A tryptophan on one strand of the target, a GNAT family N-acetyltransferase from Paenibacillaceae, offered a broad ring for a binder to lean on. The starting design was a 65-residue minibinder with two helices joined by a loop. Every structure and binding effect described here was computed, not measured.

Target sequence: MNVTDLVRHARLVQVTRETLPEVHAMWLEAADWMKSQGINQWIASQLTLEAVDYCYSIGYMFIAKSDGESIGTFFLVKAEPDLWGDEGNQADCAYLHRLVVKRAYAGLGLGYRLLDLAAERLREQNLQVFRLDCMADSPKLNELYRKAGFTFRRRVDGDGWSANLYEKPLN

Starting binder: MLTLSERLRELERILRRYNREYFKMVVKPFYFKASPEKLKEVFKKVKKQRKKVRKVKKEMEKELQ

Here is the predicted structure of the unmutated complex.
């Protein structure tokens, strides 16, 4: 399968309780890889199956598949006031978290493809604004979001971390 | 002294606070770091508070019958 077909054939599958362990495994793989690279962005001890189940119960969880293979996952919620303040409760917005492309499929533009698939899903639900965030000092993620058409809104600083907030109109 | 409706609103306010604390640690672990012990502690608070909310809601349903 060539790269063009892998990207073109990517489709979203809605997560069920039976597929939660698969999502959990992808979260752990991403955390382990980041740790191996000196990027302590996802803390593996906080990535329990119980945490995956909680996210499943409060949001919208997807596995991306291409030609029968799971290639990544992401999680969407409709509120994010901790980073966005009062704006984070606006009714027409959705917030993406836990974007993962499996390491076996890294470097093929699938991050952009998963963002496009998420945007299509949100448009189908008549949402108006697609939002997300990343560490301010993560050049790859910041570049990914800018190239995917997201506009920087502001930086939020916390104890030992800084986040860049991004949004993209869906219409 | 609180009515059931006032009690429910207070319990739901507390539940929202616990849910936000747990959500931050689960969804954004780099921004909101937590030990396994802290994660379990906050989750127990969420579960306990959910039970309190359900109990008051059941009492309110009985009063409406």
């Amino acid at each position: 399968m060539n790269v063009t077909d892998l990207v073109r054939h990517a489709r979203l599958v809605q997560v069920t309780r039976e597929t939660l362990p698969e999502v959990h495994a992808m979260w752990l793989e991403a955390a382990d890889w980041m740790k191996s690279q000196g990027i302590n962005q996802w803390i593996a001890s906080q990535l329990t199956l119980e945490a995956v189940d909680y996210c499943y119960s409060i949001g919208y969880m997807f596995i991306a598949k291409s030609d029968g293979e799971s290639i990544g996952t992401f999680f969407l919620v409709k509120a994010e006031p901790d980073l966005w303040g009062d704006e984070g409760n606006q009714a027409d917005c959705a917030y993406l978290h836990r974007l993962v492309v499996k390491r076996a499929y890294a470097g093929l533009g699938l991050g952009y493809r998963l963002l496009d698939l998420a945007a299509e899903r949100l448009r189908e639900q008549n949402l108006q604004v697609f939002r997300l965030d990343c560490m301010a000092d993560s050049p790859k993620l910041n570049e990914l979001y800018r190239k995917a058409g997201f506009t920087f809104r502001r930086r939020v600083d916390g104890d030992g971390w800084s986040a860049n907030l991004y949004e993209k109109p869906l219409n | 002294m609180l009515t059931l409706s006032e009690r429910l609103r207070e319990l739901e306010r507390i539940l929202r606070r616990y849910n936000r604390e747990y959500f931050k640690m689960v969804v954004k672990p780099f921004y909101f770091k937590a030990s396994p012990e802290k994660l379990k502690e906050v989750f127990k608070k969420v579960k306990k508070q959910r039970k309190k909310v359900r109990k008051v809601k059941k009492e309110m349903e009985k009063e409406l019958q």

The binder's loop lay against that tryptophan, W161, while its first helix reached the target's Y54 and the acidic E80 and D82. Each variant was built on the best design so far, called the reference, and compared with it. All swaps were in the binder.

## Variant 1: loop and flanks

M25Q, F32A and L39P came together. The backbone of M25 had hydrogen-bonded to the target's Q46, F32 had rested on W161, and L39 on Q46. The variant was predicted to bind more weakly and was dropped. No reliable pose emerged; losing a ring and putting proline inside a helix were both plausible causes.

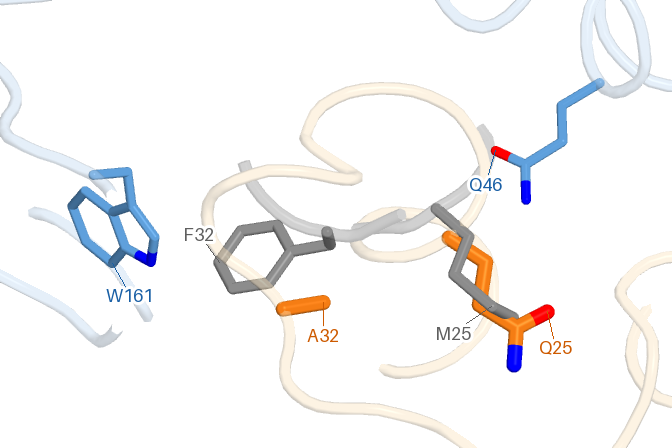
F32A and M25Q near the target's Q46 and W161, with old side chains gray, new ones orange and target residues blue. The close-ups each come from a single predicted structure, whose polar contacts are dashed; the text goes by what most predictions agree on, which may be fewer bonds.

## Variant 2: positions 20 and 24

R20D and K24E reversed two charges. R20 had formed salt bridges with the target's E80 and D82 and touched P81, while K24 lay against D82. Predicted binding was weaker, and the reference stayed. The complex could not be placed with confidence, probably because acids now faced acids.

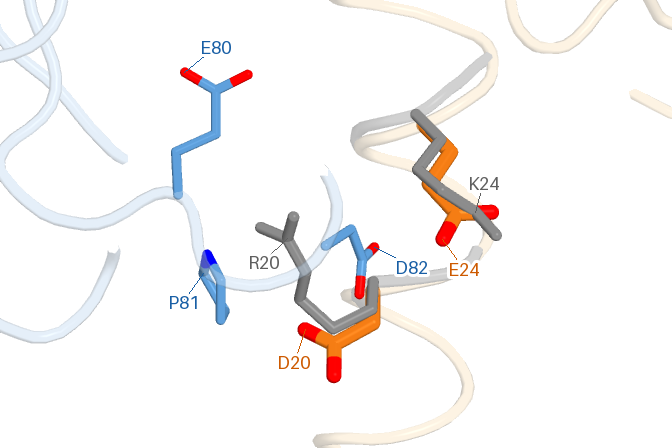
R20D and K24E beside the target's E80, P81 and D82.

## Variant 3: first helix

N19S replaced a residue that grazed the target's Y54. V26F replaced one that touched A51 and hydrogen-bonded to R98 through its backbone. The pair was predicted to bind more tightly and became the reference. F26 kept that bond and spread across W27, L47, A51, C55 and R98, apparently filling a largely hydrophobic pocket. The backbone of S19 bonded to Y54, so either swap may have helped.

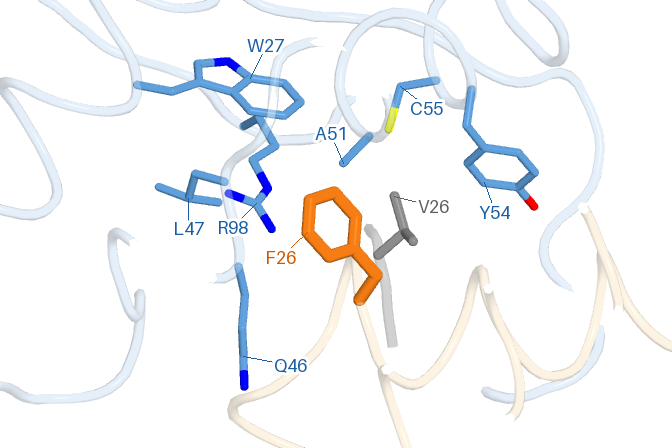
V26F among the target's W27, Q46, L47, A51, Y54, C55 and R98.

## Variant 4: position 28

K28L stood alone. The lysine had lain against the target's E80, L83 and H97, forming a salt bridge with E80. Tighter binding was predicted, and the swap was kept. L28 touched only L83, while the binder's F23 shifted from F75 and H97 toward E80. Perhaps the salt bridge had not repaid the cost of partly burying a charge.

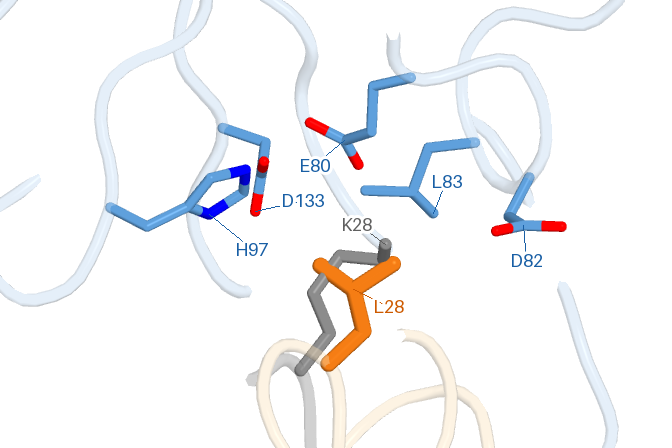
K28L near the target's E80, D82, L83, H97 and D133.

## Variant 5: both helices

F26I altered the pocket residue, alongside V42T, at a position without steady contact, and R50W, where arginine had skimmed the target's Y54 and S57. This variant was predicted to bind more weakly and was set aside. I26 retained only A51 and the backbone bond to R98, and neither T42 nor W50 found a partner. An underfilled pocket was the likeliest explanation.

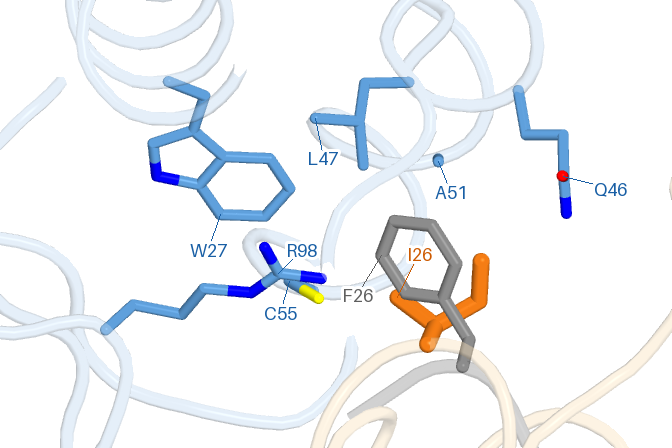
F26I with the target's W27, Q46, L47, A51, C55 and R98.

## Variant 6: loop and second helix

F30P, F43L and L64A were combined. F30 had touched the target's Q41 and M135, F43 had met E50 and Y54, and L64 had no lasting contact. The prediction was tighter binding, so all three were carried forward. P30 still met M135, and L43 kept both partners. Proline may have stiffened the loop, but its effect was not isolated.

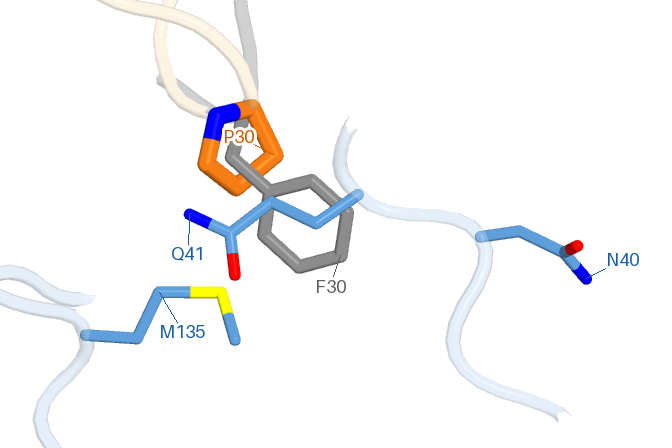
F30P beside the target's N40, Q41 and M135.

## Variant 7: positions 31 and 39

Y31R came with L39F. Y31 had nestled among the target's L83, D133, M135, W161 and A163, hydrogen-bonding to D133, W161 and the backbone of C134 and M135; L39 had touched Q46. The variant was predicted to bind more weakly and was discarded. F39 still met Q46, but R31 made only a salt bridge with D133, probably a poor trade for an enclosed ring.

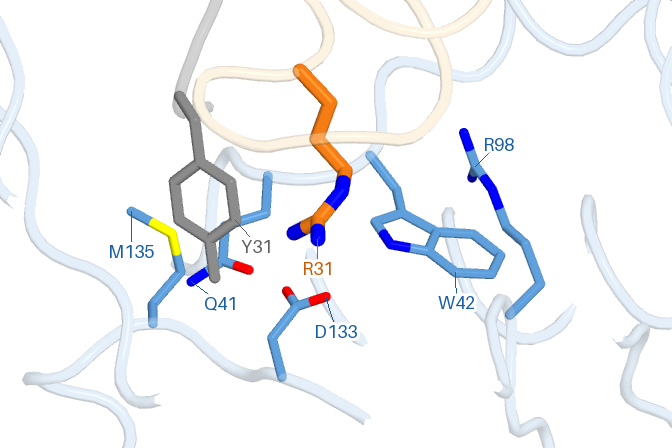
Y31R with the target's Q41, W42, R98, D133 and M135, the old binder laid onto the new pose.

## Variant 8: positions 22 and 47

Y22V and K47R changed residues that had leaned on the target's Y54 and brushed E50, respectively. Predicted binding was far weaker, and neither was kept. V22 still touched Y54 and R47 gained a salt bridge with E50, but the binder's V46 left Y54 and F26 stopped packing against R98. Valine, smaller and less suited to helices, may have supported this region poorly.

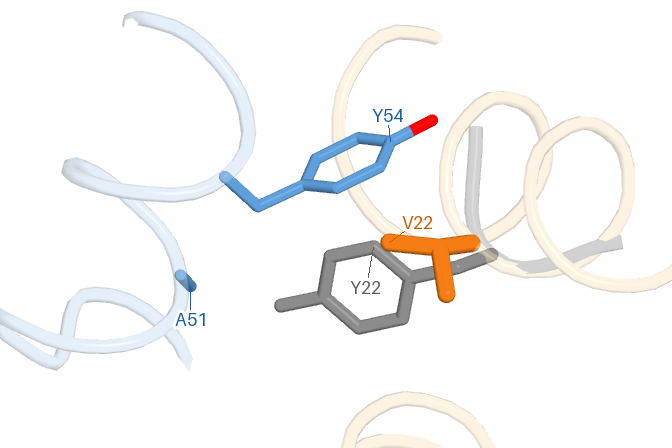
Y22V near the target's A51 and Y54.

## Variant 9: positions 26 and 46

F26Q replaced the ring beside the target's W27, and V46M a side chain resting on Y54. The variant was predicted to bind far more weakly and went no further. It gave no trustworthy pose. A polar amide would plausibly suit the pocket badly, though M46 may have contributed.

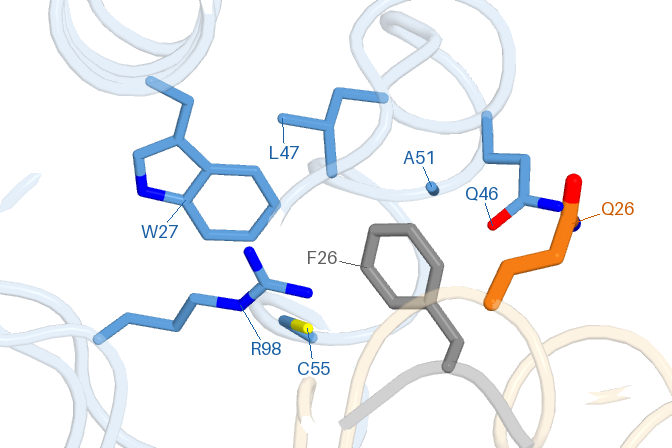
F26Q with the target's W27, Q46, L47, A51, C55 and R98.

## Variant 10: first helix and loop

S19D, K24Q and F32K altered residues that had met the target's Y54, D82 and W161, respectively. Much weaker binding was predicted, leaving the reference unchanged. D19 still bonded to Y54 and Q24 bonded to D82, but K32 left W161, and the binder's Y31 lost its backbone bond there. The loop had probably lost support, although the added negative charge could also have mattered.

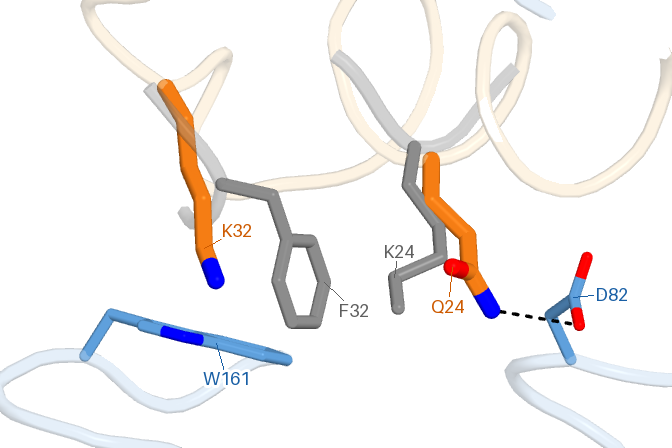
F32K and K24Q with the target's D82 and W161, the old binder laid onto the new pose.

## Variant 11: positions 23, 36 and 43

F23I, P36T and L43V came together. F23 had covered the target's I58, V77, E80 and H97, P36 had grazed Q46, and L43 had touched E50 and Y54. The set was predicted to bind far more weakly and was dropped. Without a dependable pose the cause was unclear, though all three new residues branch near the backbone, which helices tend to disfavor.

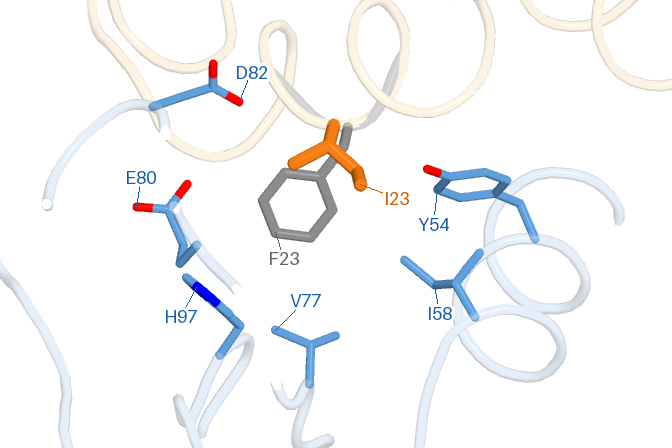
F23I with the target's Y54, I58, V77, E80, D82 and H97, the variant laid onto the earlier design's pose.

## Variant 12: positions 23, 30 and 47

F23M replaced the same ring, joined by P30V beside the target's M135 and K47D at the edge of E50. Predicted binding weakened sharply, and the reference held. M23 kept I58 and V77 but lost E80 and H97, V30 touched Q41 and M135, and D47 had no steady partner. Methionine may have covered the surface less well, and aspartate may have been repelled by E50.

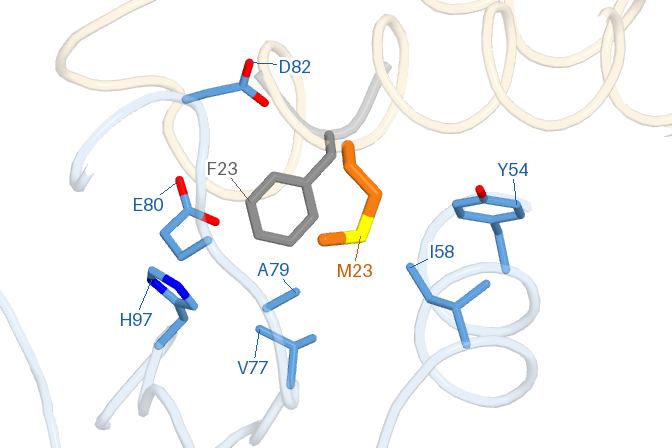
F23M with the target's Y54, I58, V77, A79, E80, D82 and H97.

## Variant 13: start of the second helix

P36D and L39V both concerned the target's Q46, which P36 had skimmed and L39 had pressed against. This pair was predicted to bind more tightly and became the reference. D36 hydrogen-bonded to S45 and Q46, while V39 kept its contact. Aspartate likely suited this polar rim because it accepts hydrogen bonds, which proline's side chain cannot.

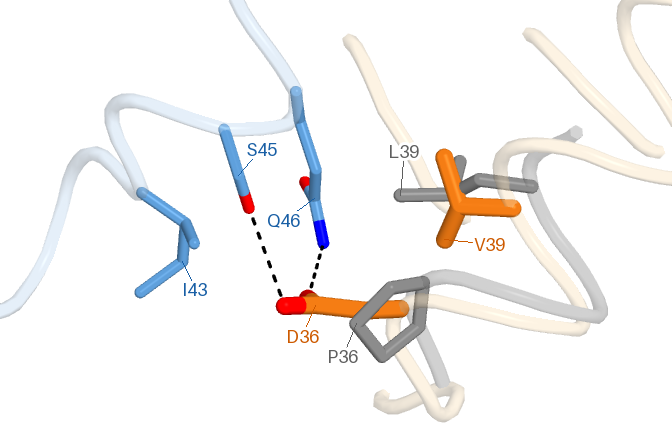
P36D and L39V near the target's I43, S45 and Q46.

## Variant 14: positions 26, 47 and 50

F26N changed the pocket residue, with K47E near the target's E50 and R50I, where arginine had paired with D53 close to the like-charged R17. Binding was predicted to be weaker, so none was retained. N26 touched A51 and bonded to its backbone, still holding the R98 bond, but left the rest of the pocket empty. E47 and I50 made no steady contacts, so lost packing and the lost salt bridge could both have counted.

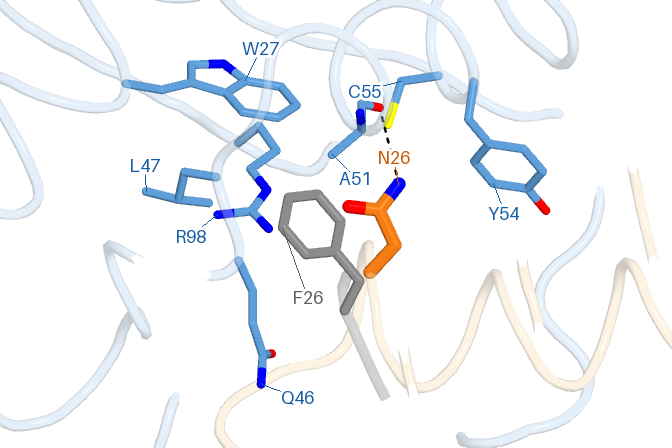
F26N among the target's W27, Q46, L47, A51, Y54, C55 and R98.

## Variant 15: outer positions

R7Q, R17K and E59K changed binder residues with no steady target contact. The variant was predicted to bind about as tightly as the reference, which stayed. The new side chains also lay clear of the target, consistent with that result.

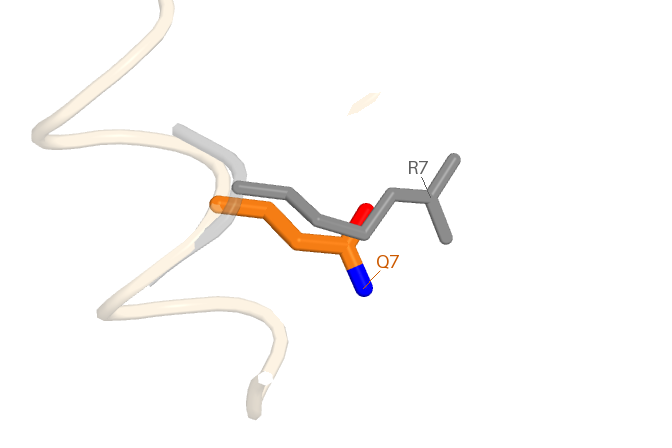
R7Q, with no target residue close enough to be drawn.

## Variant 16: positions 29, 31 and 47

P29N, Y31F and K47V were combined. P29 had brushed the target's Q41 and R98, Y31 had sat hydrogen-bonded beside D133 and W161, and K47 had grazed E50. The variant was predicted to bind more tightly and took over as the reference. F31 lost the hydrogen bonds but packed among L83, C134, M135, W161 and A163, while N29 and V47 made only glancing contacts. The ring thus seemed to matter more than the hydroxyl, though no single swap could be credited.

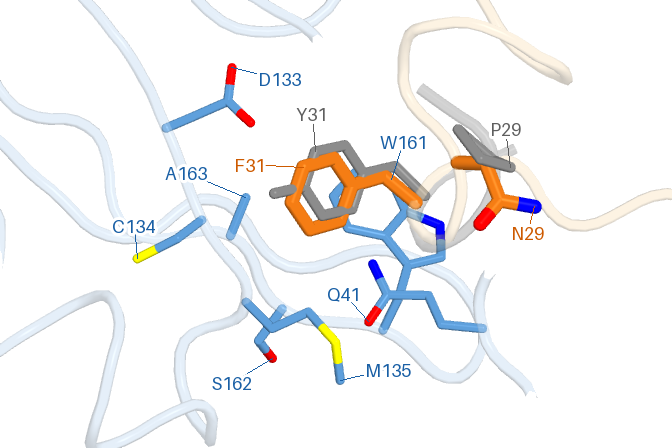
Y31F and P29N near the target's Q41, D133, C134, M135, W161, S162 and A163.

## Variant 17: positions 22, 26 and 27

Y22Q, F26W and V27W altered the residues against the target's Y54, in the W27 pocket, and on F75 and H97, respectively. Far weaker binding was predicted, and the variant was rejected. No credible pose was found. Adjacent tryptophans may have overcrowded the site, and a ring beside Y54 was lost too.

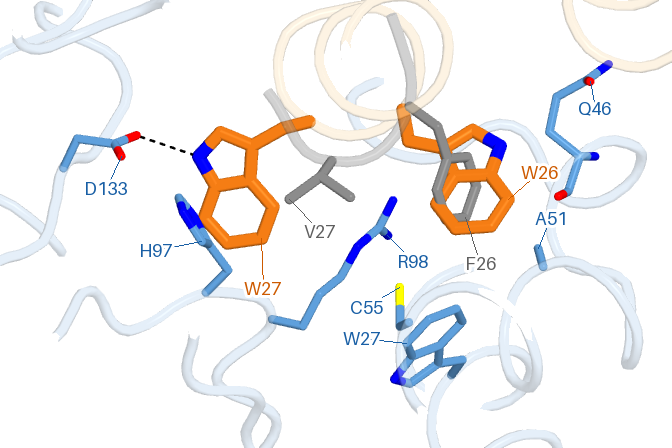
F26W and V27W with the target's W27, Q46, A51, C55, H97, R98 and D133.

## What the target wants

Variant 16 was the best overall, predicted to bind far more tightly than the start, with a confidently modelled interface.

Final binder: MLTLSERLRELERILRRYSREYFKMFVLNPFFKASDEKVKEVLKKVVKQRKKVRKVKKEMEKEAQ

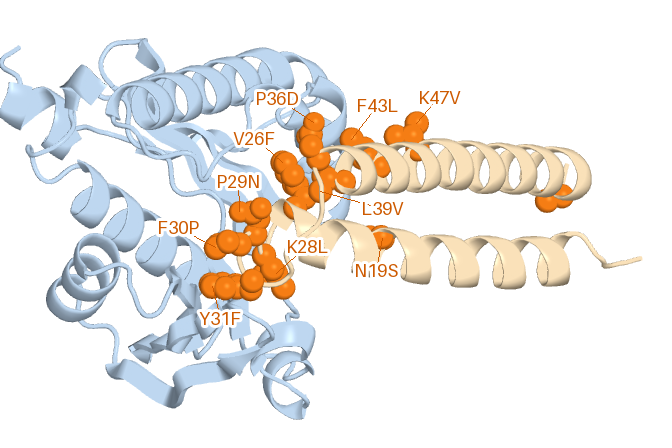
The final complex, with the target pale blue, the binder pale orange and side chains that differ from the start as orange spheres.

The predictions favored an aromatic core on the binder: F26 in the pocket of the target's W27, L47, A51 and C55; F23 over I58 and V77; Y22 against Y54; and F31 and F32 around W161. Leucine at 28, beside the target's L83, was the only gain traced to a single swap, so the other preferences remain inferences.

Around that core, they favored compact binder residues at 27 and 30, positive side chains at 20 and 24 facing the target's D82, and a hydrogen-bond acceptor at 36 for S45 and Q46. They disfavored acids opposite E80 and D82, charges at 31 or 32, smaller or polar replacements for the core rings, and paired tryptophans at 26 and 27.